The surface this nanobody covered, on a cupin type-2 domain protein from Corallococcus, combined a set of strands with neighbouring loops and a short helix. It offered exposed backbone, nonpolar patches and charges of both signs.

Here is the target: MARAIIKKASEADERRPFVSHGEASILNLGALSIGRGYFEPGWQWSKHVKPIAGTETCEVVHTLSVLSGRMHIQMKDGQEVDLEPGDVAFIPSGHDAWVVGNEPCRVVDFTGAEDYAVARAGKEEPEQPSLQ

And here is the starting nanobody: QVQLVESGGGLVQPGGSLRLSCAASGFTLSDYTMGWYRQAPGKQRELVARFIDDDDTEYADSVKGRFTISGDNAKNTVYLQMNSLKPEDTAVYYCNAVNKDRRRSILLYFYWGQGTQVTVSS

This is the structural model for those sequences.
Amino acid sequence: MARAIIKKASEADERRPFVSHGEASILNLGALSIGRGYFEPGWQWSKHVKPIAGTETCEVVHTLSVLSGRMHIQMKDGQEVDLEPGDVAFIPSGHDAWVVGNEPCRVVDFTGAEDYAVARAGKEEPEQPSLQ
Amino acid sequence: QVQLVESGGGLVQPGGSLRLSCAASGFTLSDYTMGWYRQAPGKQRELVARFIDDDDTEYADSVKGRFTISGDNAKNTVYLQMNSLKPEDTAVYYCNAVNKDRRRSILLYFYWGQGTQVTVSS
């Protein structure tokens, strides 16, 4: 029988700092993992993550919830989006992003959970269901 | 579990040499772009050298001709040979791994080691 798993952000299993101005972290919750993003004022993907990623824009698709702070998303197709606390967003590949204002922005990233949900919704033969 | 463990840092006089090593575990070296970054106090981390394979390397302008990055797939290890060291090379040096398939997993996209201090001082 699966047990309840409770973790604080300070109990992240992995931490992945940007070149500065924040970090992503991973919380493992048994069947899935959840990402958390912490972005300081002045953070911008093209300044602080692009040197690591090596691509012109962020190519990763995000499904995320904003816990605090504000962030602007600039899609390469010209769409501009402002995120604020309480928003749940799907952000396609091909974007830049930056923190707006003087408060840090904190998000929960569900991209790993997205893969879990897709597998259950579309599977013809499940992965082995037994737990032991 | 993915781990990157740096070694080889230390104190050296200007003009000296050091060789840094990054032992990787939990993944196959050739599936990742490996790199060395450095961070001096009060500055952000900056790229020093990137190793994609034997024929595809990249260097910061400030280290070209002095530093050489190389990989050993059999040992799952990446090296940074640092020659003609200068005081401005003083920093914590970090090994970095970036998944070559960057589309599949944001959460496992890149990894850092813990860092090794290099101090160049007379």

Numbering runs sequentially along each chain, not by an antibody scheme. Every structure and binding change I'll describe was computed, not measured.

At the outset, the binder's framework lay against the target's V19 and S20, while its CDR3 loop reached across R16, I52 and D109. Each variant was built on the best design so far, which I'll call the reference. Mutations always refer to the binder.

## Variant 1

First came R50V+L108Y+F110G, and predicted binding worsened. In CDR2, R50 had hydrogen-bonded to the target's P51 backbone. In CDR3, F110 had packed against the target's R16 and I52, while L108 only grazed R16. Valine cannot make that bond and glycine has no ring to pack, but the variant had no reliable pose to show which mattered.

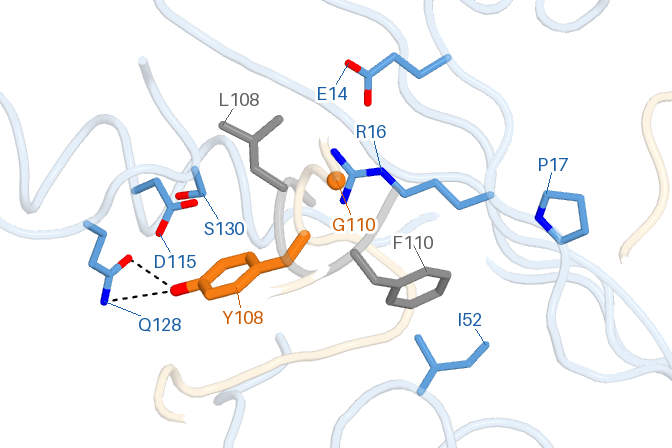
L108Y and F110G near the target's R16 and I52, with old side chains gray, new ones orange and target residues blue. The close-ups each come from a single predicted structure, whose polar contacts are dashed; the text follows the consensus of the predictions, so the two can differ.

## Variant 2

The R50K+V98L variant was a drop, predicted to bind worse. Lysine kept the charge but lacked arginine's reach, and leucine added bulk where CDR3's V98 had rested on the target's I52. Either could have disturbed the fit against the helix; the placement was too uncertain to say.

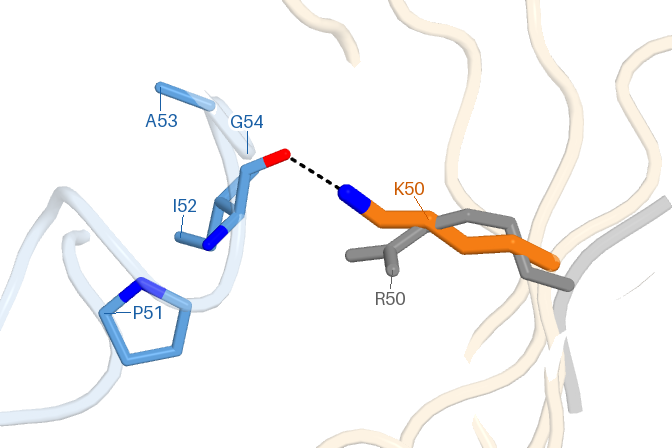
R50K beside the target's P51, I52 and A53.

## Variant 3

Introduced into the reference, L108N produced a predicted gain in binding and was carried forward. The pose shifted, yet asparagine merely brushed the target's R16, as leucine had. The contacts didn't explain the gain.

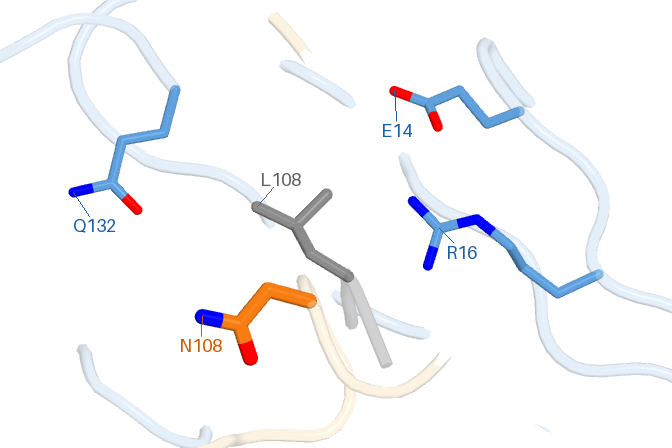
L108N near the target's E14 and R16.

## Variant 4

I'd call R102K+R104Y+I106Y about neutral for predicted binding, so the reference stayed. In CDR3, position 104 gave up its salt bridge to the target's E59, and 102 lost a faint touch there. Meanwhile, Y106 kept isoleucine's contacts with the target's A24 and D109 and added G35 and H62. The extra packing may have offset the lost charge pair.

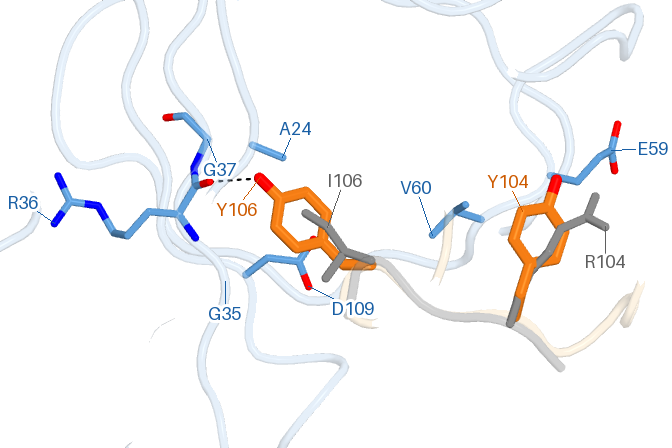
I106Y and R104Y among the target's A24, G35, E59 and D109.

## Variant 5

Compared with the reference, R104K+S105A+I106L was predicted to reduce affinity. These conservative swaps altered the salt bridge partner of the target's E59, the serine against its T111 and the isoleucine on its A24 and D109. No dependable pose emerged, so I can only suspect that side-chain shape mattered here.

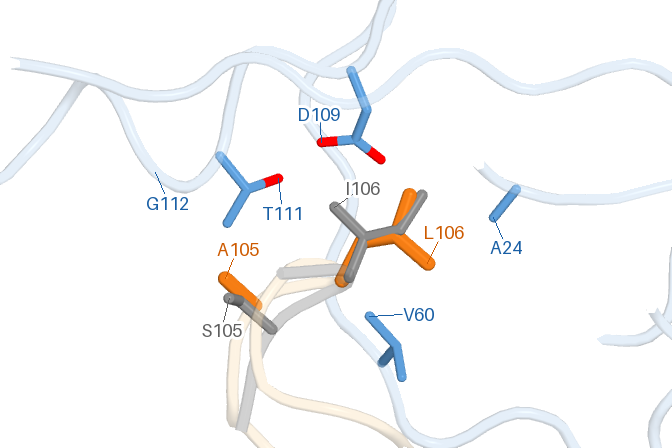
I106L and S105A near the target's A24, D109 and T111.

## Variant 6

Next was R102K+F110M, and predicted binding worsened sharply, leaving the pose unresolved. R102 had hardly met the target's E59, and its lysine replacement had appeared in the neutral variant 4. Suspicion therefore fell on position 110, where a flexible chain replaced the flat ring against the target's R16 and I52.

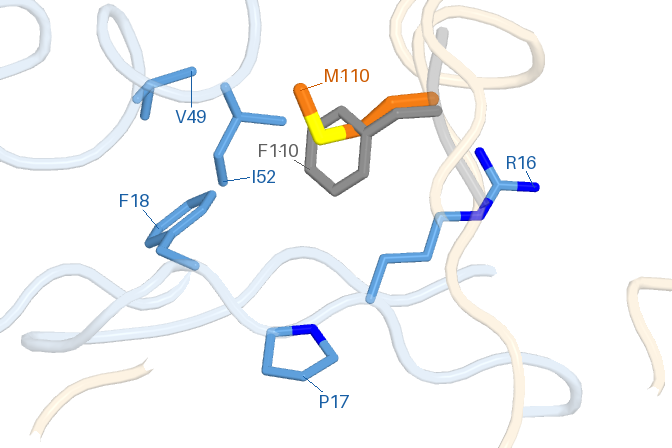
F110M beside the target's R16, F18 and I52.

## Variant 7

The R50L+L107D+F110Y variant was a drop, with far weaker predicted binding and no trustworthy pose. It removed the arginine bonded to the target's P51, put a charge where L107 had packed on the target's I26 and S33, and added a hydroxyl to the ring at 110. Any of these could have been costly.

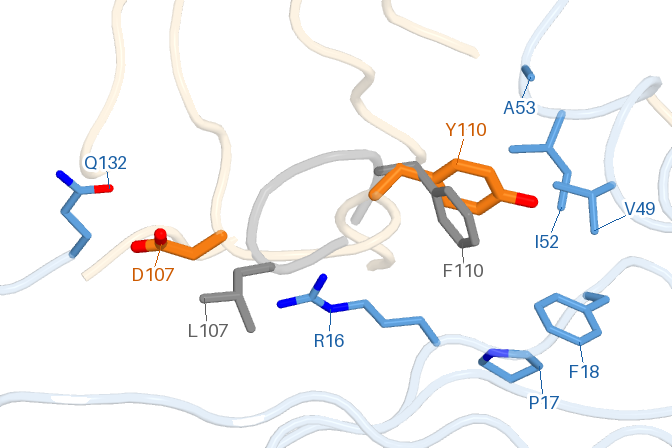
L107D and F110Y near the target's R16 and I52, with the variant laid onto the earlier design's pose.

## Variant 8

In the reference, R50Y+R104N+I106M produced a large predicted loss. The binder surrendered the arginines that had engaged the target's P51 backbone and E59, along with the branched side chain on its A24 and D109. Without a credible placement, I couldn't divide the blame.

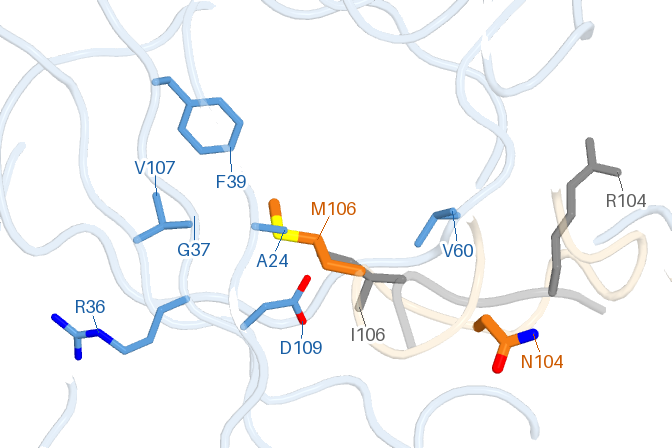
I106M and R104N near the target's A24, V60 and D109.

## Variant 9

I'd call V98G+F110W a heavy loser for predicted binding. Both original residues had packed on the target's I52. Glycine may have left a gap and tryptophan may have crowded the site, although the new pose was too doubtful to check.

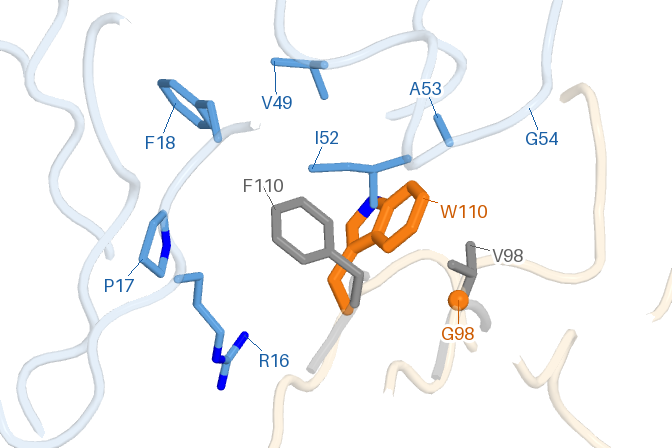
F110W and V98G around the target's R16 and I52, with the variant laid onto the earlier design's pose.

## Variant 10

Relative to the reference, I106W+Y109W was predicted to enhance affinity, and both mutations were kept. W106 retained the target's A24 and D109, spread onto its R36, G37, H62 and V107, and made a backbone hydrogen bond to its R16. The binder's W109 added the target's V49 and C58 to tyrosine's partners, A53 and V60. Broad rings plausibly suited these surfaces, particularly where the target's glycine left room on the strand.

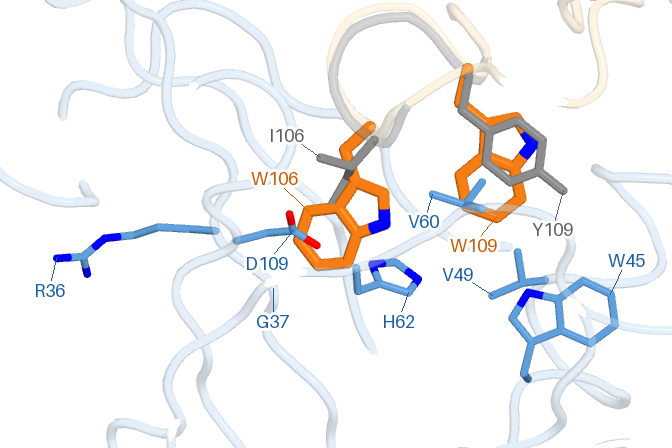
I106W and Y109W among the target's R36, G37, V49, V60 and H62.

## Variant 11

Then came L107F+N108F+Y111D; predicted binding improved, and this became the reference. F107 stayed on the target's I26. F108, unlike asparagine, packed on the target's nonpolar I52, A53 and V60. At the end of CDR3, D111 traded tyrosine's packing on the target's R16 for a salt bridge with R15.

The pose shifted too. The binder's W109 left the target's A53 for R16, its R102 bonded to the A53 backbone, and its W106 slipped off the target's R36 and G37. The gain belonged to the whole combination.

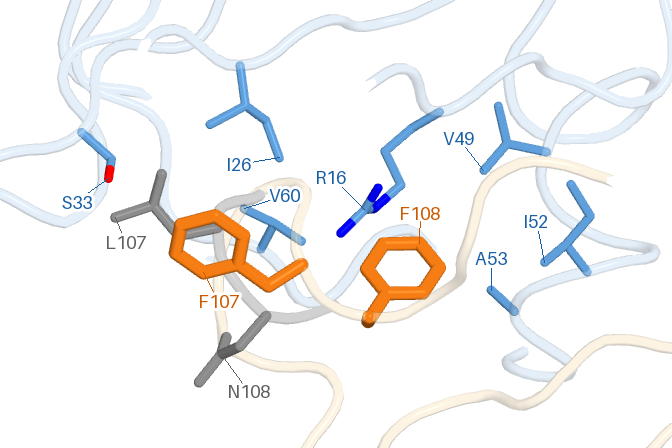
L107F and N108F near the target's I26, I52, A53 and V60.

## Variant 12

The W106V variant was a drop, predicted to bind far worse. Tryptophan had packed on the target's D109, whereas valine only skimmed it and nearby V60 and H62. This lone mutation suggested that the site needed a large side chain to fill it.

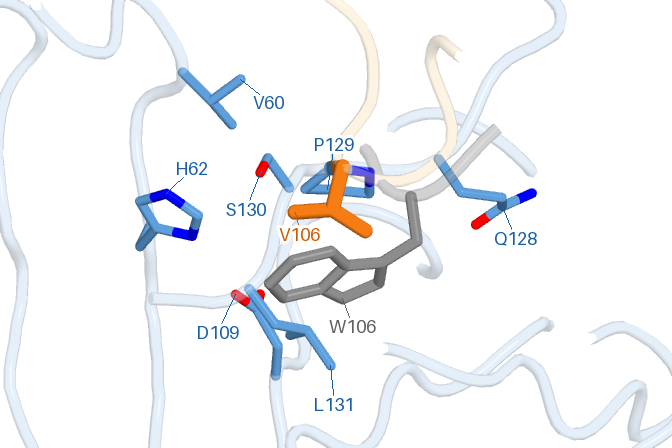
W106V near the target's V60, H62 and D109.

## Variant 13

Added to the reference, L29F+T33I+R103K produced a predicted gain and was retained. The CDR1 positions, 29 and 33, made no consistent target contact before or after. In CDR3, K103 packed on the target's acidic E59, where arginine had found no stable partner. W106 also regained the target's R36 and G37 and reached F39. The benefit may have been partly indirect.

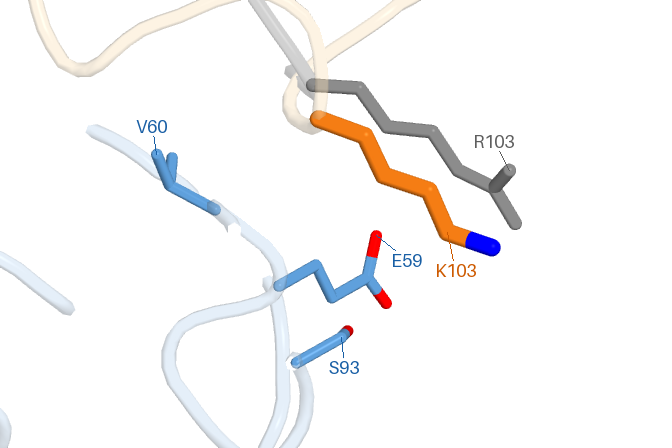
R103K beside the target's E59, V60 and S93.

## Variant 14

I'd call F27M+F107R+F108S a clear loser, with a large fall in predicted binding. Position 27, in CDR1, stayed off the interface. R107 still reached the target's I26 and hydrogen-bonded to S33, but S108 abandoned the target's A53 and V60. The pose moved, and the binder's R50 lost its bond to the target's I52 backbone. A new polar contact apparently couldn't repay the lost packing.

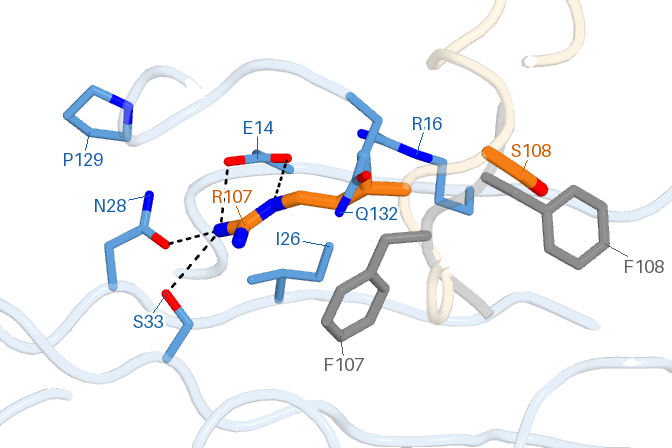
F107R and F108S near the target's R16, I26 and S33.

## Variant 15

Against the reference, F107S+D111E was predicted to reduce affinity steeply. Serine scarcely reached the target's I26, where phenylalanine had covered both I26 and G35. Aspartate had lain on the target's R15 and P17, pairing backbones with R15. The longer glutamate instead formed a salt bridge with the target's R16 and approached its E14, a potentially repulsive neighbour.

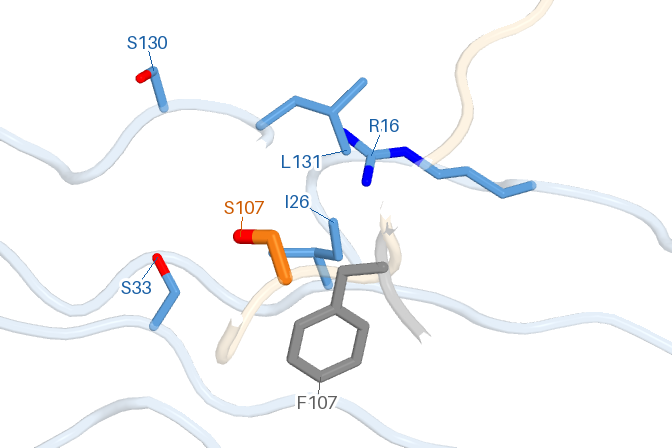
F107S near the target's R16, I26 and S33, with the old binder laid onto the new pose.

## Variant 16

With T28L+R50N+D111E, predicted binding worsened greatly. CDR1's position 28 remained out of contact. The shorter N50 lost arginine's bonds to the target's P51 and I52 backbone, although the binder's Y37 picked up P51 in the shifted pose. E111 again bridged to the target's R16 while sitting near E14. That recurrence cast suspicion on glutamate, without isolating it.

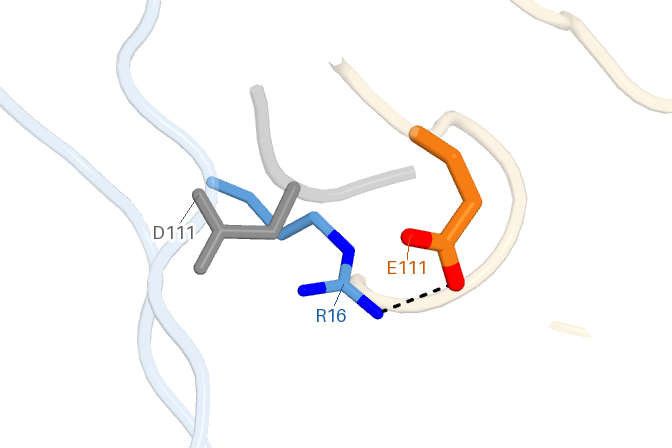
D111E beside the target's R16, with the old binder laid onto the new pose.

## Variant 17

The F110L variant was a drop, with weaker predicted binding. By now F110 only brushed the target's R15 and R16, and leucine likewise grazed R16. However, the binder's W109 and D111 both lost their packing on the target's P17, so the ring may have been holding its neighbours in place.

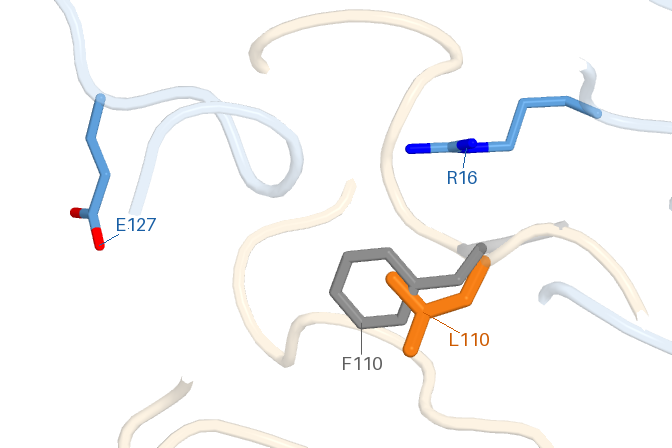
F110L near the target's R16 and E127.

## What the predictions favored

The best design was variant 13, predicted to bind far better than the start, with a confidently modelled interface. It carried L29F+T33I+R103K+I106W+L107F+L108F+Y109W+Y111D.

Here is its sequence: QVQLVESGGGLVQPGGSLRLSCAASGFTFSDYIMGWYRQAPGKQRELVARFIDDDDTEYADSVKGRFTISGDNAKNTVYLQMNSLKPEDTAVYYCNAVNKDRKRSWFFWFDWGQGTQVTVSS

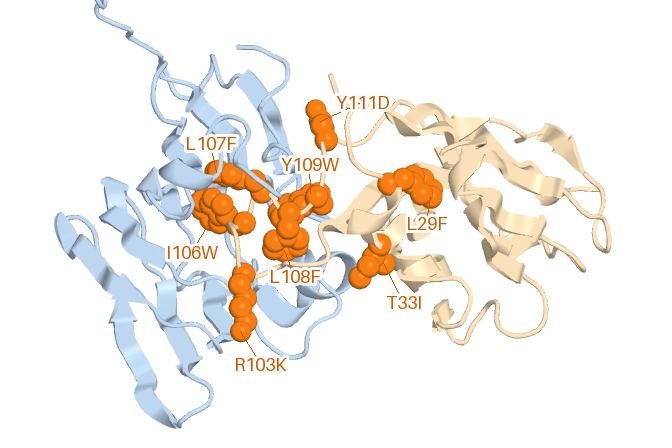
The final complex, with the target pale blue, the binder pale orange and side chains that differ from the start as orange spheres.

Above all, the predictions favored an aromatic CDR3. The binder's W106 covered the target's strands around A24, G37 and H62. Its F107 lay on the target's I26 and G35, its F108 on A53 and V60, and its W109 on R16 through F18 and I52. Phenylalanine was preferred at 110, despite little final contact. Only 106 and 110 had their rings tested by single mutations.

Around that core, the favored binder had a short acid at 111 beside the target's R15, lysine at 103 against E59, and arginine at 50 reaching the helix backbone. Its unchanged Y37, V98 and W112 packed on the target's I52, while its Q44 and R45 held the loop at V19.

The predictions argued against shrinking 106 or replacing F110. More tentatively, since these changes came in combinations, they disfavored polar residues at 107, serine at 108, glutamate at 111 and any of the tested replacements for R50.